# Notebook: a three-helix minibinder against a Flavobacterium cupin

## The starting design

The target was a cupin type-2 domain-containing protein from Flavobacterium, a member of a family named for its barrel-like fold. The sequence used may be one domain of the full protein.

Target sequence: MTDKINLVDLEKNILEHHYNDKVVSVNDHCLRIAINKNNIFPWHKHNRTDELFIVLEGNLRIEFENGEFVDLFPNDTYCIKSGIIHRTIAIGRTVNLCFESDEEDTEYIDFNE

The binder was a 67-residue minibinder whose helices 2 and 3 are joined by a short loop.

Starting binder sequence: MTKREEVLQELVDKFNQVIKEMGVDDPEELEFLLFYFNSMVKDLSYKDLEKNKETIKRLIEKMKLMR

Backbone model:
């Protein structure tokens, strides 16, 4: 018996244009897969935990509080350290993984205007 | 209702109000906005929903700017 998961096969069977769910647990962490198209996840931070992004397809942009950003393409990774305020933007159809703690520590941020 | 359900219902009401104000009639746009809202709330406990409630309401209102 094998616990092998092929990520391409997994995403091919996902019909939703926007999807996020856990693929596998690793101790007190999990690997998630996200499929998004032309959308923004809001400004937030994780107060105690780091979050690792891995891009499989498309362009995931990570924007930071200071106005800087990084663009991630297939095979790019980026670890967002705890406390760093950020948002993510899926440019076109984007598939990424996220490796993160199971600990609930998300704080949403609204920059008042 | 539980305390969590009360807070969640308040957020759902805000979401529905904003959807109505935007006049969303495109199924693909509605699917995205439902996913956006659900992604913010589905994994939060009562404590984290209450902590984030007012911020989430403002983020829901800002959906109008995403068009």
């Amino acid at each position: 018996m094998t616990d092998k998961i092929n990520l391409v096969d997994l995403e091919k069977n996902i019909l939703e244009h926007h999807y996020n769910d856990k693929v596998v647990s690793v101790n007190d962490h999990c690997l998630r897969i996200a499929i998004n198209k032309n959308n923004i996840f809001p400004w937030h931070k994780h107060n105690r935990t780091d979050e690792l992004f891995i891009v499989l397809e498309g362009n995931l942009r990570i924007e930071f509080e200071n106005g800087e950003f990084v663009d991630l393409f297939p095979n790019d990774t980026y670890c967002i350290k705890s406390g760093i305020i950020h948002r993510t933007i899926a440019i076109g159809r984007t598939v990424n993984l996220c490796f993160e703690s199971d600990e609930e520590d998300t704080e949403y941020i609204d920059f008042n205007e | 209702m539980t305390k969590r359900e009360e807070v969640l219902q308040e957020l759902v009401d805000k979401f529905n109000q904003v959807i109505k104000e935007m006049g969303v009639d495109d199924p693909e746009e509605l699917e995205f906005l439902l996913f956006y809202f659900n992604s913010m709330v589905k994994d939060l406990s009562y404590k984290d929903l209450e902590k984030n409630k007012e911020t989430i309401k403002r983020l829901i209102e800002k959906m109008k700017l995403m068009r």

Everything below was computed, not measured: the structures are models, and the outcomes are predictions taken from how a model judged each interface. The starting design had no trustworthy placement on the target, so its contacts could not be read. It served as the first incumbent, and each trial was compared with the incumbent of the moment.

## Trial 1: leucine in place of Ser39, tryptophan in place of Asn52, arginine in place of Lys62

In terms of binding the target, these three swaps together presumably made the binder inferior to the incumbent. Ser39 sits in helix 2, Asn52 and Lys62 in helix 3. Neither version was placed reliably, so no contact explains the result, and the three swaps cannot be told apart. The starting design remained the incumbent.

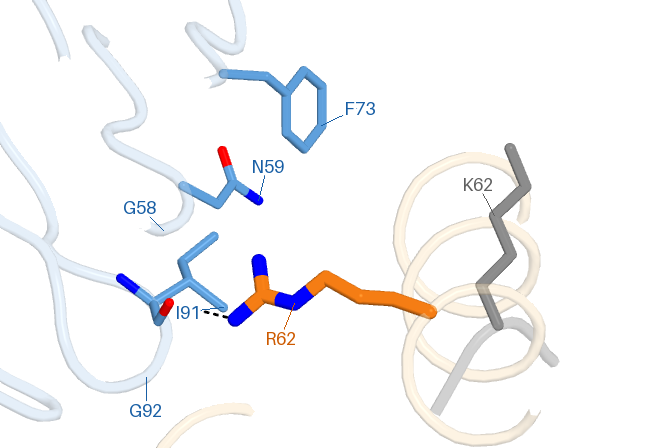
Close-up of arginine (orange) in place of binder Lys62 (gray), with the old binder laid onto the new pose and target residues Gly58, Asn59, Phe73, Ile91 and Gly92 in blue. Only one of the repeated predictions is pictured each time, with dashes for its possible hydrogen bonds; the text counts only contacts that most of the models share.

## Trial 2: tyrosine in place of Asn52

The predicted effect of this single swap on target engagement was a reduction relative to the incumbent. It put a large aromatic side chain at the helix 3 position where tryptophan had just been tried in company. Again neither pose was dependable, so the cause stayed open. The starting design was kept.

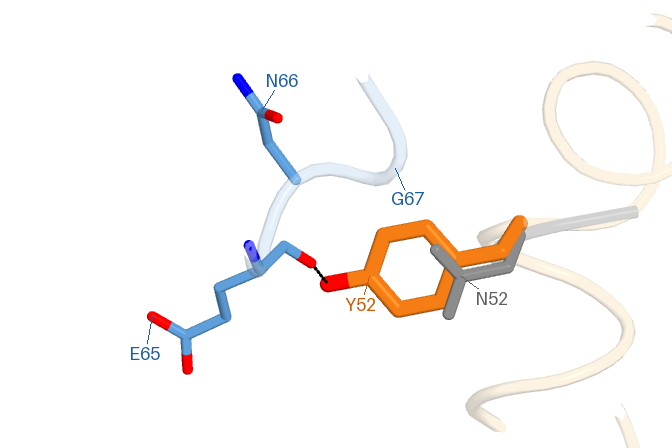
Close-up of tyrosine in place of binder Asn52, with the old binder laid onto the new pose and target residues Glu65, Asn66 and Gly67 drawn.

## Trial 3: glutamate in place of Asp48

Against the target, the glutamate variant was predicted to perform far better than the incumbent. Residue 48 lies in helix 3. The old aspartate had no readable contacts; the new glutamate lay against the target's Glu104 and hydrogen-bonded to the backbone of Asp105 and Thr106, and to the Thr106 side chain. Both residues are acidic, so the extra length of glutamate may be what mattered. The swap was carried forward.

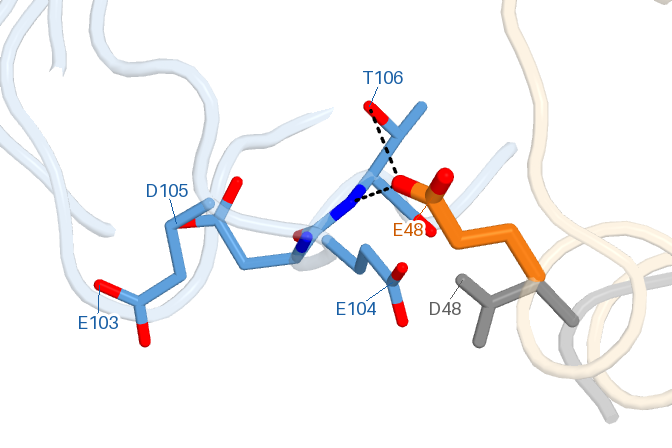
Close-up of glutamate in place of binder Asp48, with target residues Glu103, Glu104, Asp105 and Thr106 drawn.

## Trial 4: aspartate in place of Phe32, isoleucine in place of Leu34, histidine in place of Lys47

It would seem that this trio left predicted affinity for the target higher. In helix 2, Phe32 had rested on the target's Asn39, while its aspartate replacement hydrogen-bonded to the target's His18. Residue 34, also in helix 2, had no steady contact before or after. In helix 3, Lys47 had only grazed the target's Glu104, and histidine lost even that. Binder Glu48 now lay close enough to Glu104 for their like charges to count against it. The new polar contact at His18 may have helped, but the swaps were never separated. All three were carried forward.

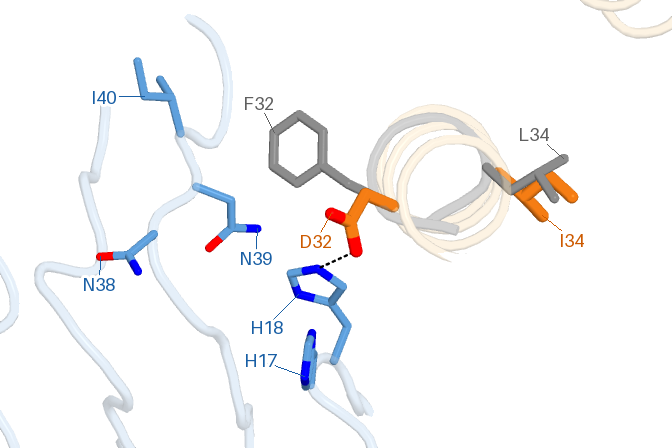
Close-up of aspartate in place of binder Phe32 and isoleucine in place of binder Leu34, with target residues His17, His18, Asn38, Asn39 and Ile40 drawn.

## Trial 5: threonine in place of Phe35, glutamine in place of Leu44, methionine in place of Ser45

In terms of binding the target, these swaps presumably made the binder far inferior to the incumbent. Phe35, in helix 2, had covered the target's His18 and Tyr19. In the loop, Leu44 had sat against Thr106 and Ser45 had hydrogen-bonded to Glu104. The variant lost any reliable placement. Two of the swaps gave up nonpolar surface, a plausible cause, though the blame cannot be divided. The incumbent stayed.

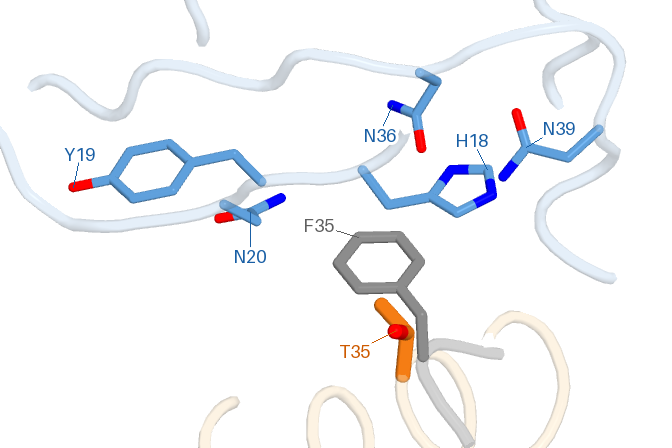
Close-up of threonine in place of binder Phe35, with the variant laid onto the earlier design's pose and target residues His18, Tyr19, Asn20, Asn36 and Asn39 drawn.

## Trial 6: phenylalanine in place of Ile56

The predicted effect of this swap on target engagement was a large reduction relative to the incumbent. Ile56, in helix 3, had lain against the target's Tyr108. With phenylalanine the pose was no longer dependable. Both side chains are nonpolar, so the larger ring may simply have been too bulky there. The incumbent stayed.

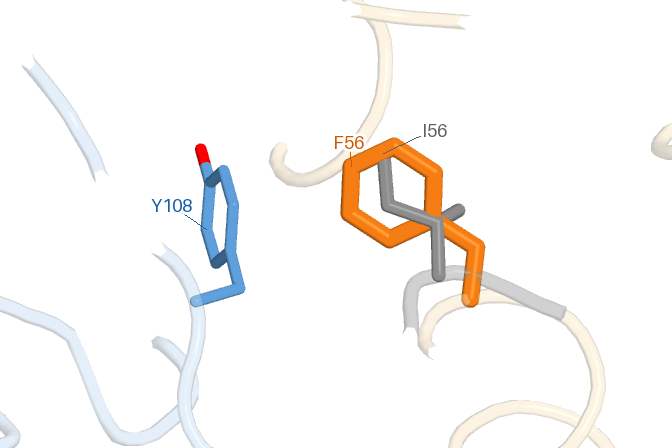
Close-up of phenylalanine in place of binder Ile56, with target residue Tyr108 drawn.

## Trial 7: aspartate in place of Glu28, glutamate in place of Lys42, glutamate in place of Leu59

Against the target, this triple variant was predicted to perform far worse than the incumbent. In helix 2, Glu28 had made only slight contact with the target's His17, which aspartate lost. In the loop, Lys42 had hydrogen-bonded to the backbone of Asn20, despite the nearby like charge of Arg32; glutamate just brushed Asn20. In helix 3, Leu59 had covered Pro42 and Tyr108; glutamate kept only Pro42 and came near the like-charged Asp110. Binder Thr55 also lost its contact with Ile109. A charge replacing a nonpolar side chain at 59 may have hurt, but the swaps came together. The incumbent stayed.

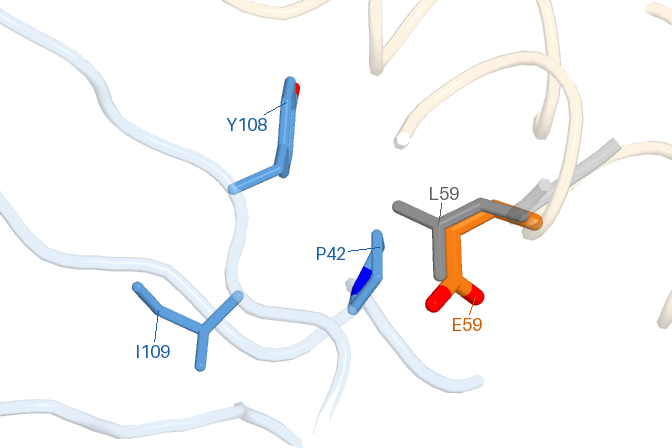
Close-up of glutamate in place of binder Leu59, with target residues Pro42, Tyr108 and Ile109 drawn.

## Trial 8: leucine in place of Ser39, valine in place of Asn52, lysine in place of Arg58

It would seem that this trio left predicted affinity for the target much lower. Ser39 had sat against the target's Phe41. Asn52 had lain on Tyr108 and hydrogen-bonded to the backbone of Thr106 and Tyr108. Arg58, in helix 3, had formed salt bridges with Asp110 and Glu113. No reliable pose survived. Valine's side chain cannot hydrogen-bond, which may be part of the loss, but no single swap can be blamed. The incumbent stayed.

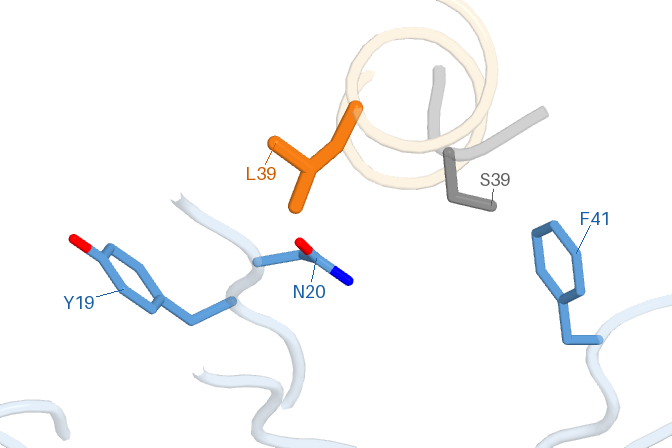
Close-up of leucine in place of binder Ser39, with the variant laid onto the earlier design's pose and target residues Tyr19, Asn20 and Phe41 drawn.

## Trial 9: leucine in place of Glu48

In terms of binding the target, this swap presumably made the binder far inferior to the incumbent. Glu48 had held the backbone of the target's Asp105 and Thr106 while lying against Glu104, like charge and all. With leucine, the placement became unreliable. Leucine's nonpolar side chain can form no such hydrogen bonds, the likeliest reason for the drop. The incumbent stayed.

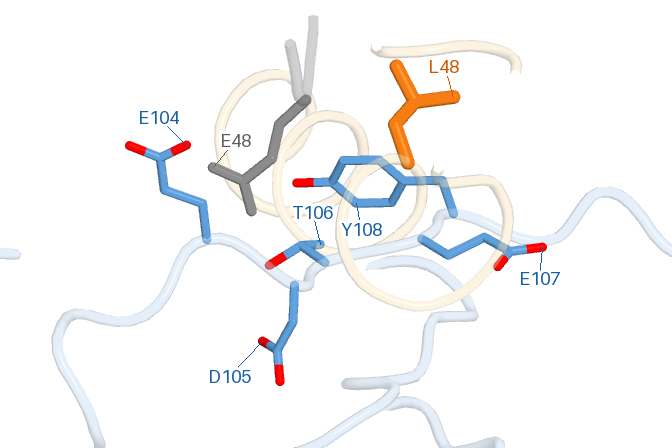
Close-up of leucine in place of binder Glu48, with the variant laid onto the earlier design's pose and target residues Glu104, Asp105, Thr106, Glu107 and Tyr108 drawn.

## Trial 10: isoleucine in place of Tyr36

The predicted effect of this swap on target engagement was a large reduction relative to the incumbent. Tyr36, in helix 2, had rested on the target's Pro42; isoleucine only skimmed Asn39 and Ile40. Elsewhere the binder gained contacts, Asp32 with His18, Met40 with Phe41 and Leu59 with Asp110, yet these did not rescue it. Losing the broad aromatic ring beside Pro42 may have been the cost. The incumbent stayed.

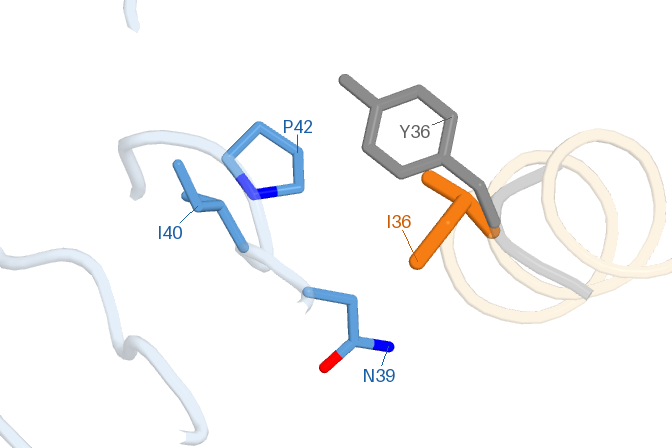
Close-up of isoleucine in place of binder Tyr36, with target residues Asn39, Ile40 and Pro42 drawn.

## Trial 11: tryptophan in place of Asn38

Against the target, the tryptophan variant was predicted to perform better than the incumbent. Residue 38, in helix 2, had no steady contact with the target before or after, so the contacts leave the gain unexplained. The swap was carried forward.

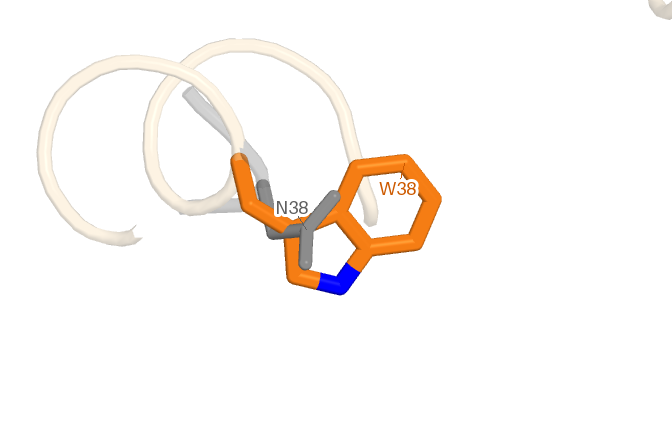
Close-up of tryptophan in place of binder Asn38, with no target residue close enough to be drawn.

## Trial 12: glutamine in place of Lys42

It would seem that this swap left predicted affinity for the target about where it was. Lys42 had lain against the target's Asn20 and hydrogen-bonded to its backbone, close to like-charged Arg32. Glutamine had no steady contact, and binder Arg58 also lost its contact and salt bridge with Glu113. Why so little changed is not clear from these contacts. The incumbent, with Lys42, stayed.

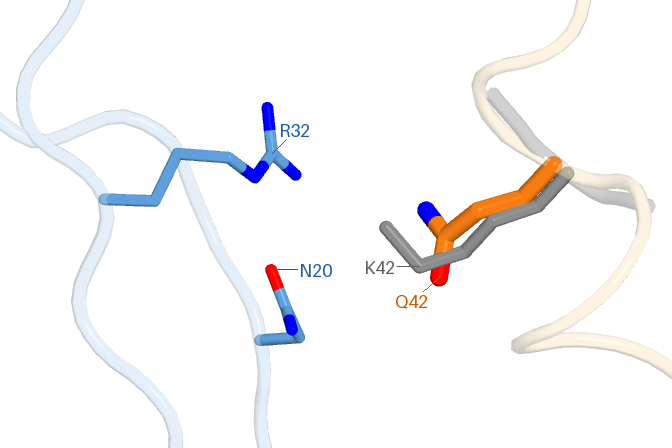
Close-up of glutamine in place of binder Lys42, with target residues Asn20 and Arg32 drawn.

## Trial 13: threonine in place of Glu48

In terms of binding the target, this swap presumably made the binder far inferior to the incumbent. Glu48's contact with Glu104 and its hydrogen bonds to the backbone of Asp105 and Thr106 could no longer be seen in any dependable pose. Threonine is polar but shorter and uncharged, so it may not have reached. The incumbent stayed.

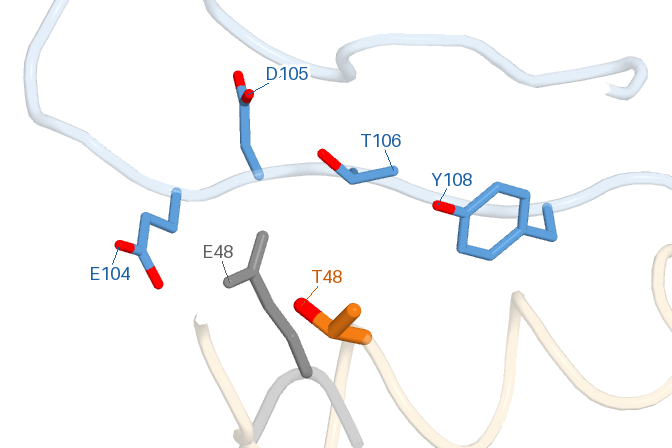
Close-up of threonine in place of binder Glu48, with the variant laid onto the earlier design's pose and target residues Glu104, Asp105, Thr106 and Tyr108 drawn.

## Trial 14: glutamine in place of Leu59

The predicted effect of this swap on target engagement was a large reduction relative to the incumbent. Leu59 had rested on the target's Tyr108; glutamine touched Pro42 instead. Thr55 and Arg58 gained contact with Asp110, while Leu44 lost Thr106. A polar side chain probably suited this nonpolar spot poorly. The incumbent stayed.

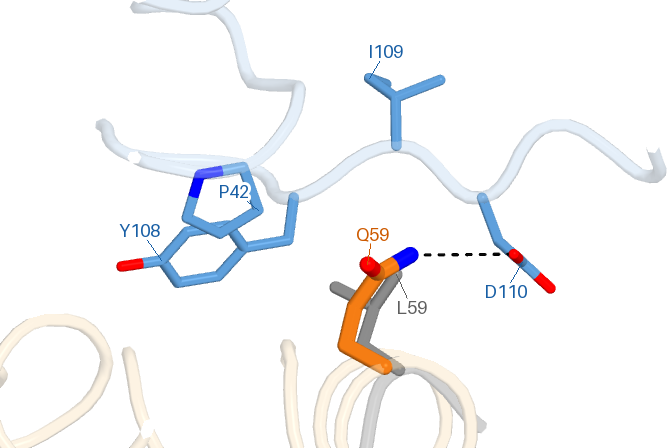
Close-up of glutamine in place of binder Leu59, with target residues Pro42, Tyr108, Ile109 and Asp110 drawn.

## Trial 15: phenylalanine in place of Arg58

Against the target, the phenylalanine variant was predicted to perform far worse than the incumbent. Arg58 had bridged the target's Asp110 and Glu113. Phenylalanine still lay against Asp110 and Asn112, but it carries no charge to pair with the acids, the probable reason for the loss. The incumbent stayed.

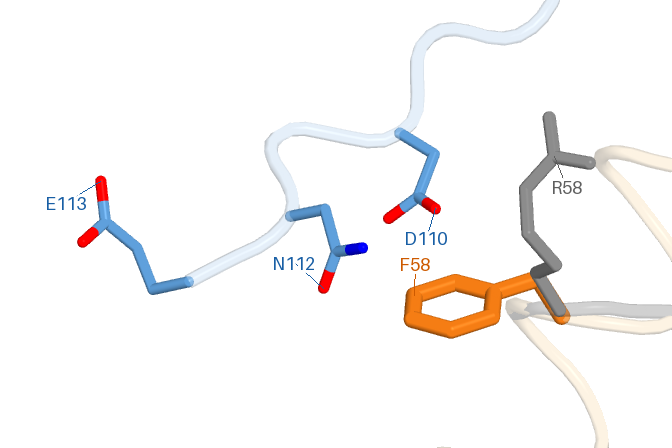
Close-up of phenylalanine in place of binder Arg58, with target residues Asp110, Asn112 and Glu113 drawn.

## Trial 16: methionine in place of Lys42

It would seem that this swap left predicted affinity for the target lower. Methionine still touched the target's Asn20 but lost the hydrogen bond to its backbone. Arg58 gained contact with Asp110, and Leu44 lost Thr106. Since glutamine had roughly held level here, a polar side chain may suit the spot better than a nonpolar one. The incumbent stayed.

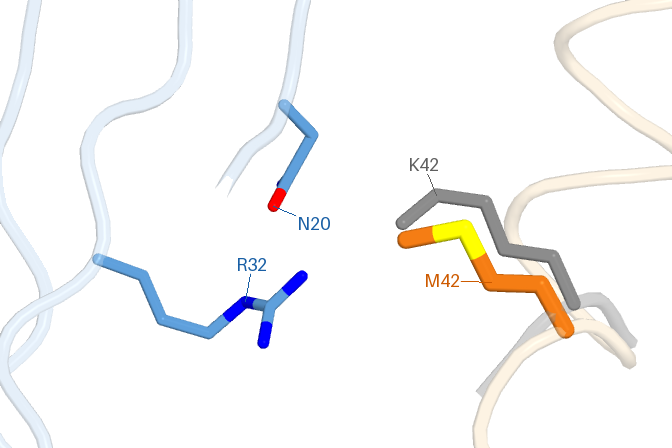
Close-up of methionine in place of binder Lys42, with target residues Asn20 and Arg32 drawn.

## Trial 17: glutamine in place of Met40

In terms of binding the target, this swap presumably made the binder inferior to the incumbent. Met40, in helix 2, had lain against the target's Pro42 and Tyr108, with its own backbone hydrogen-bonded to Tyr108. Glutamine kept all of that. Leu59 gained Pro42, and Arg58 lost its contact with Glu113. Glutamine's greater polarity beside Pro42 and Tyr108 may have been the drawback. The incumbent stayed.

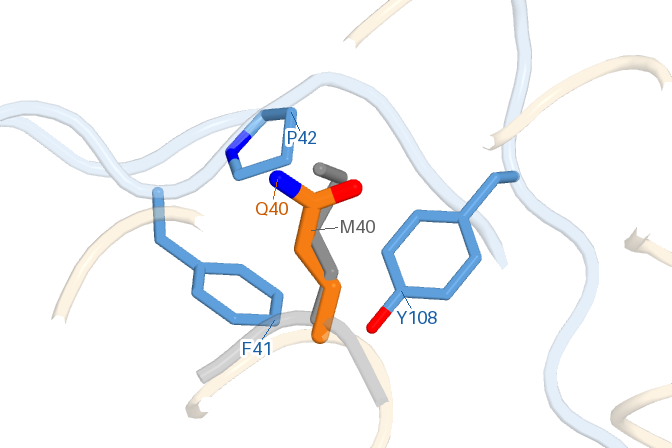
Close-up of glutamine in place of binder Met40, with target residues Phe41, Pro42 and Tyr108 drawn.

## The final design

The best design was the incumbent from trial 11, carrying Asp32, Ile34, Trp38, His47 and Glu48. It was predicted to be far better than the start, with a confidently modelled interface.

Final binder sequence: MTKREEVLQELVDKFNQVIKEMGVDDPEELEDLIFYFWSMVKDLSYHELEKNKETIKRLIEKMKLMR

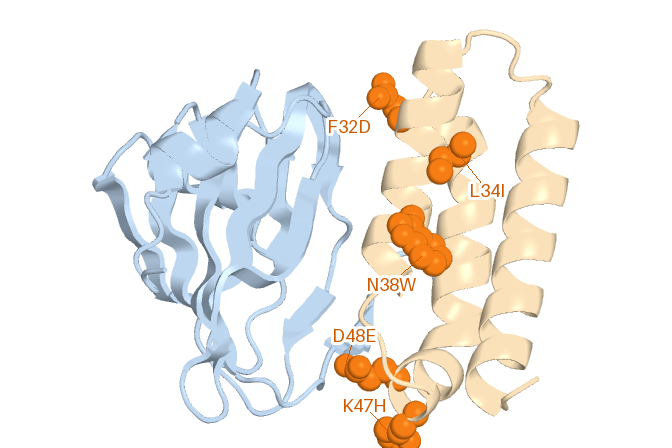
The whole final complex, with the target pale blue, the binder pale orange and the side chains that differ from the start shown as orange spheres.

## What this target wants from a binder

The predictions favor glutamate at binder position 48, where it reaches the backbone of the target's Asp105 and Thr106. Aspartate, leucine and threonine all fared far worse there, so both length and an acidic end seem to matter.

Around the target's Pro42 and Tyr108, they favor nonpolar or aromatic side chains of the right shape: Tyr36, Met40, Ile56 and Leu59. Polar replacements at 40 and 59 are best avoided, as are isoleucine at 36 and phenylalanine at 56. Phe35 and Leu44 look worth keeping too, though they were changed only together.

Near the target's Asp110 and Glu113, a positive charge at 58 is favored over an aromatic ring; whether lysine could serve is unsettled. Lys51 and Lys62 also pair with target acids in the final model, and Asp43 pairs with Arg32, but none of these was tested alone.

Position 52 seems to want its asparagine: tyrosine did worse alone, and tryptophan and valine did worse in company. Leucine at 39 also failed twice, always with other swaps. Position 42 is more forgiving, accepting glutamine about as well as lysine, but not methionine. Aspartate at 32 and tryptophan at 38 belong to the best design, but the first was never isolated and the second has no contact to explain it.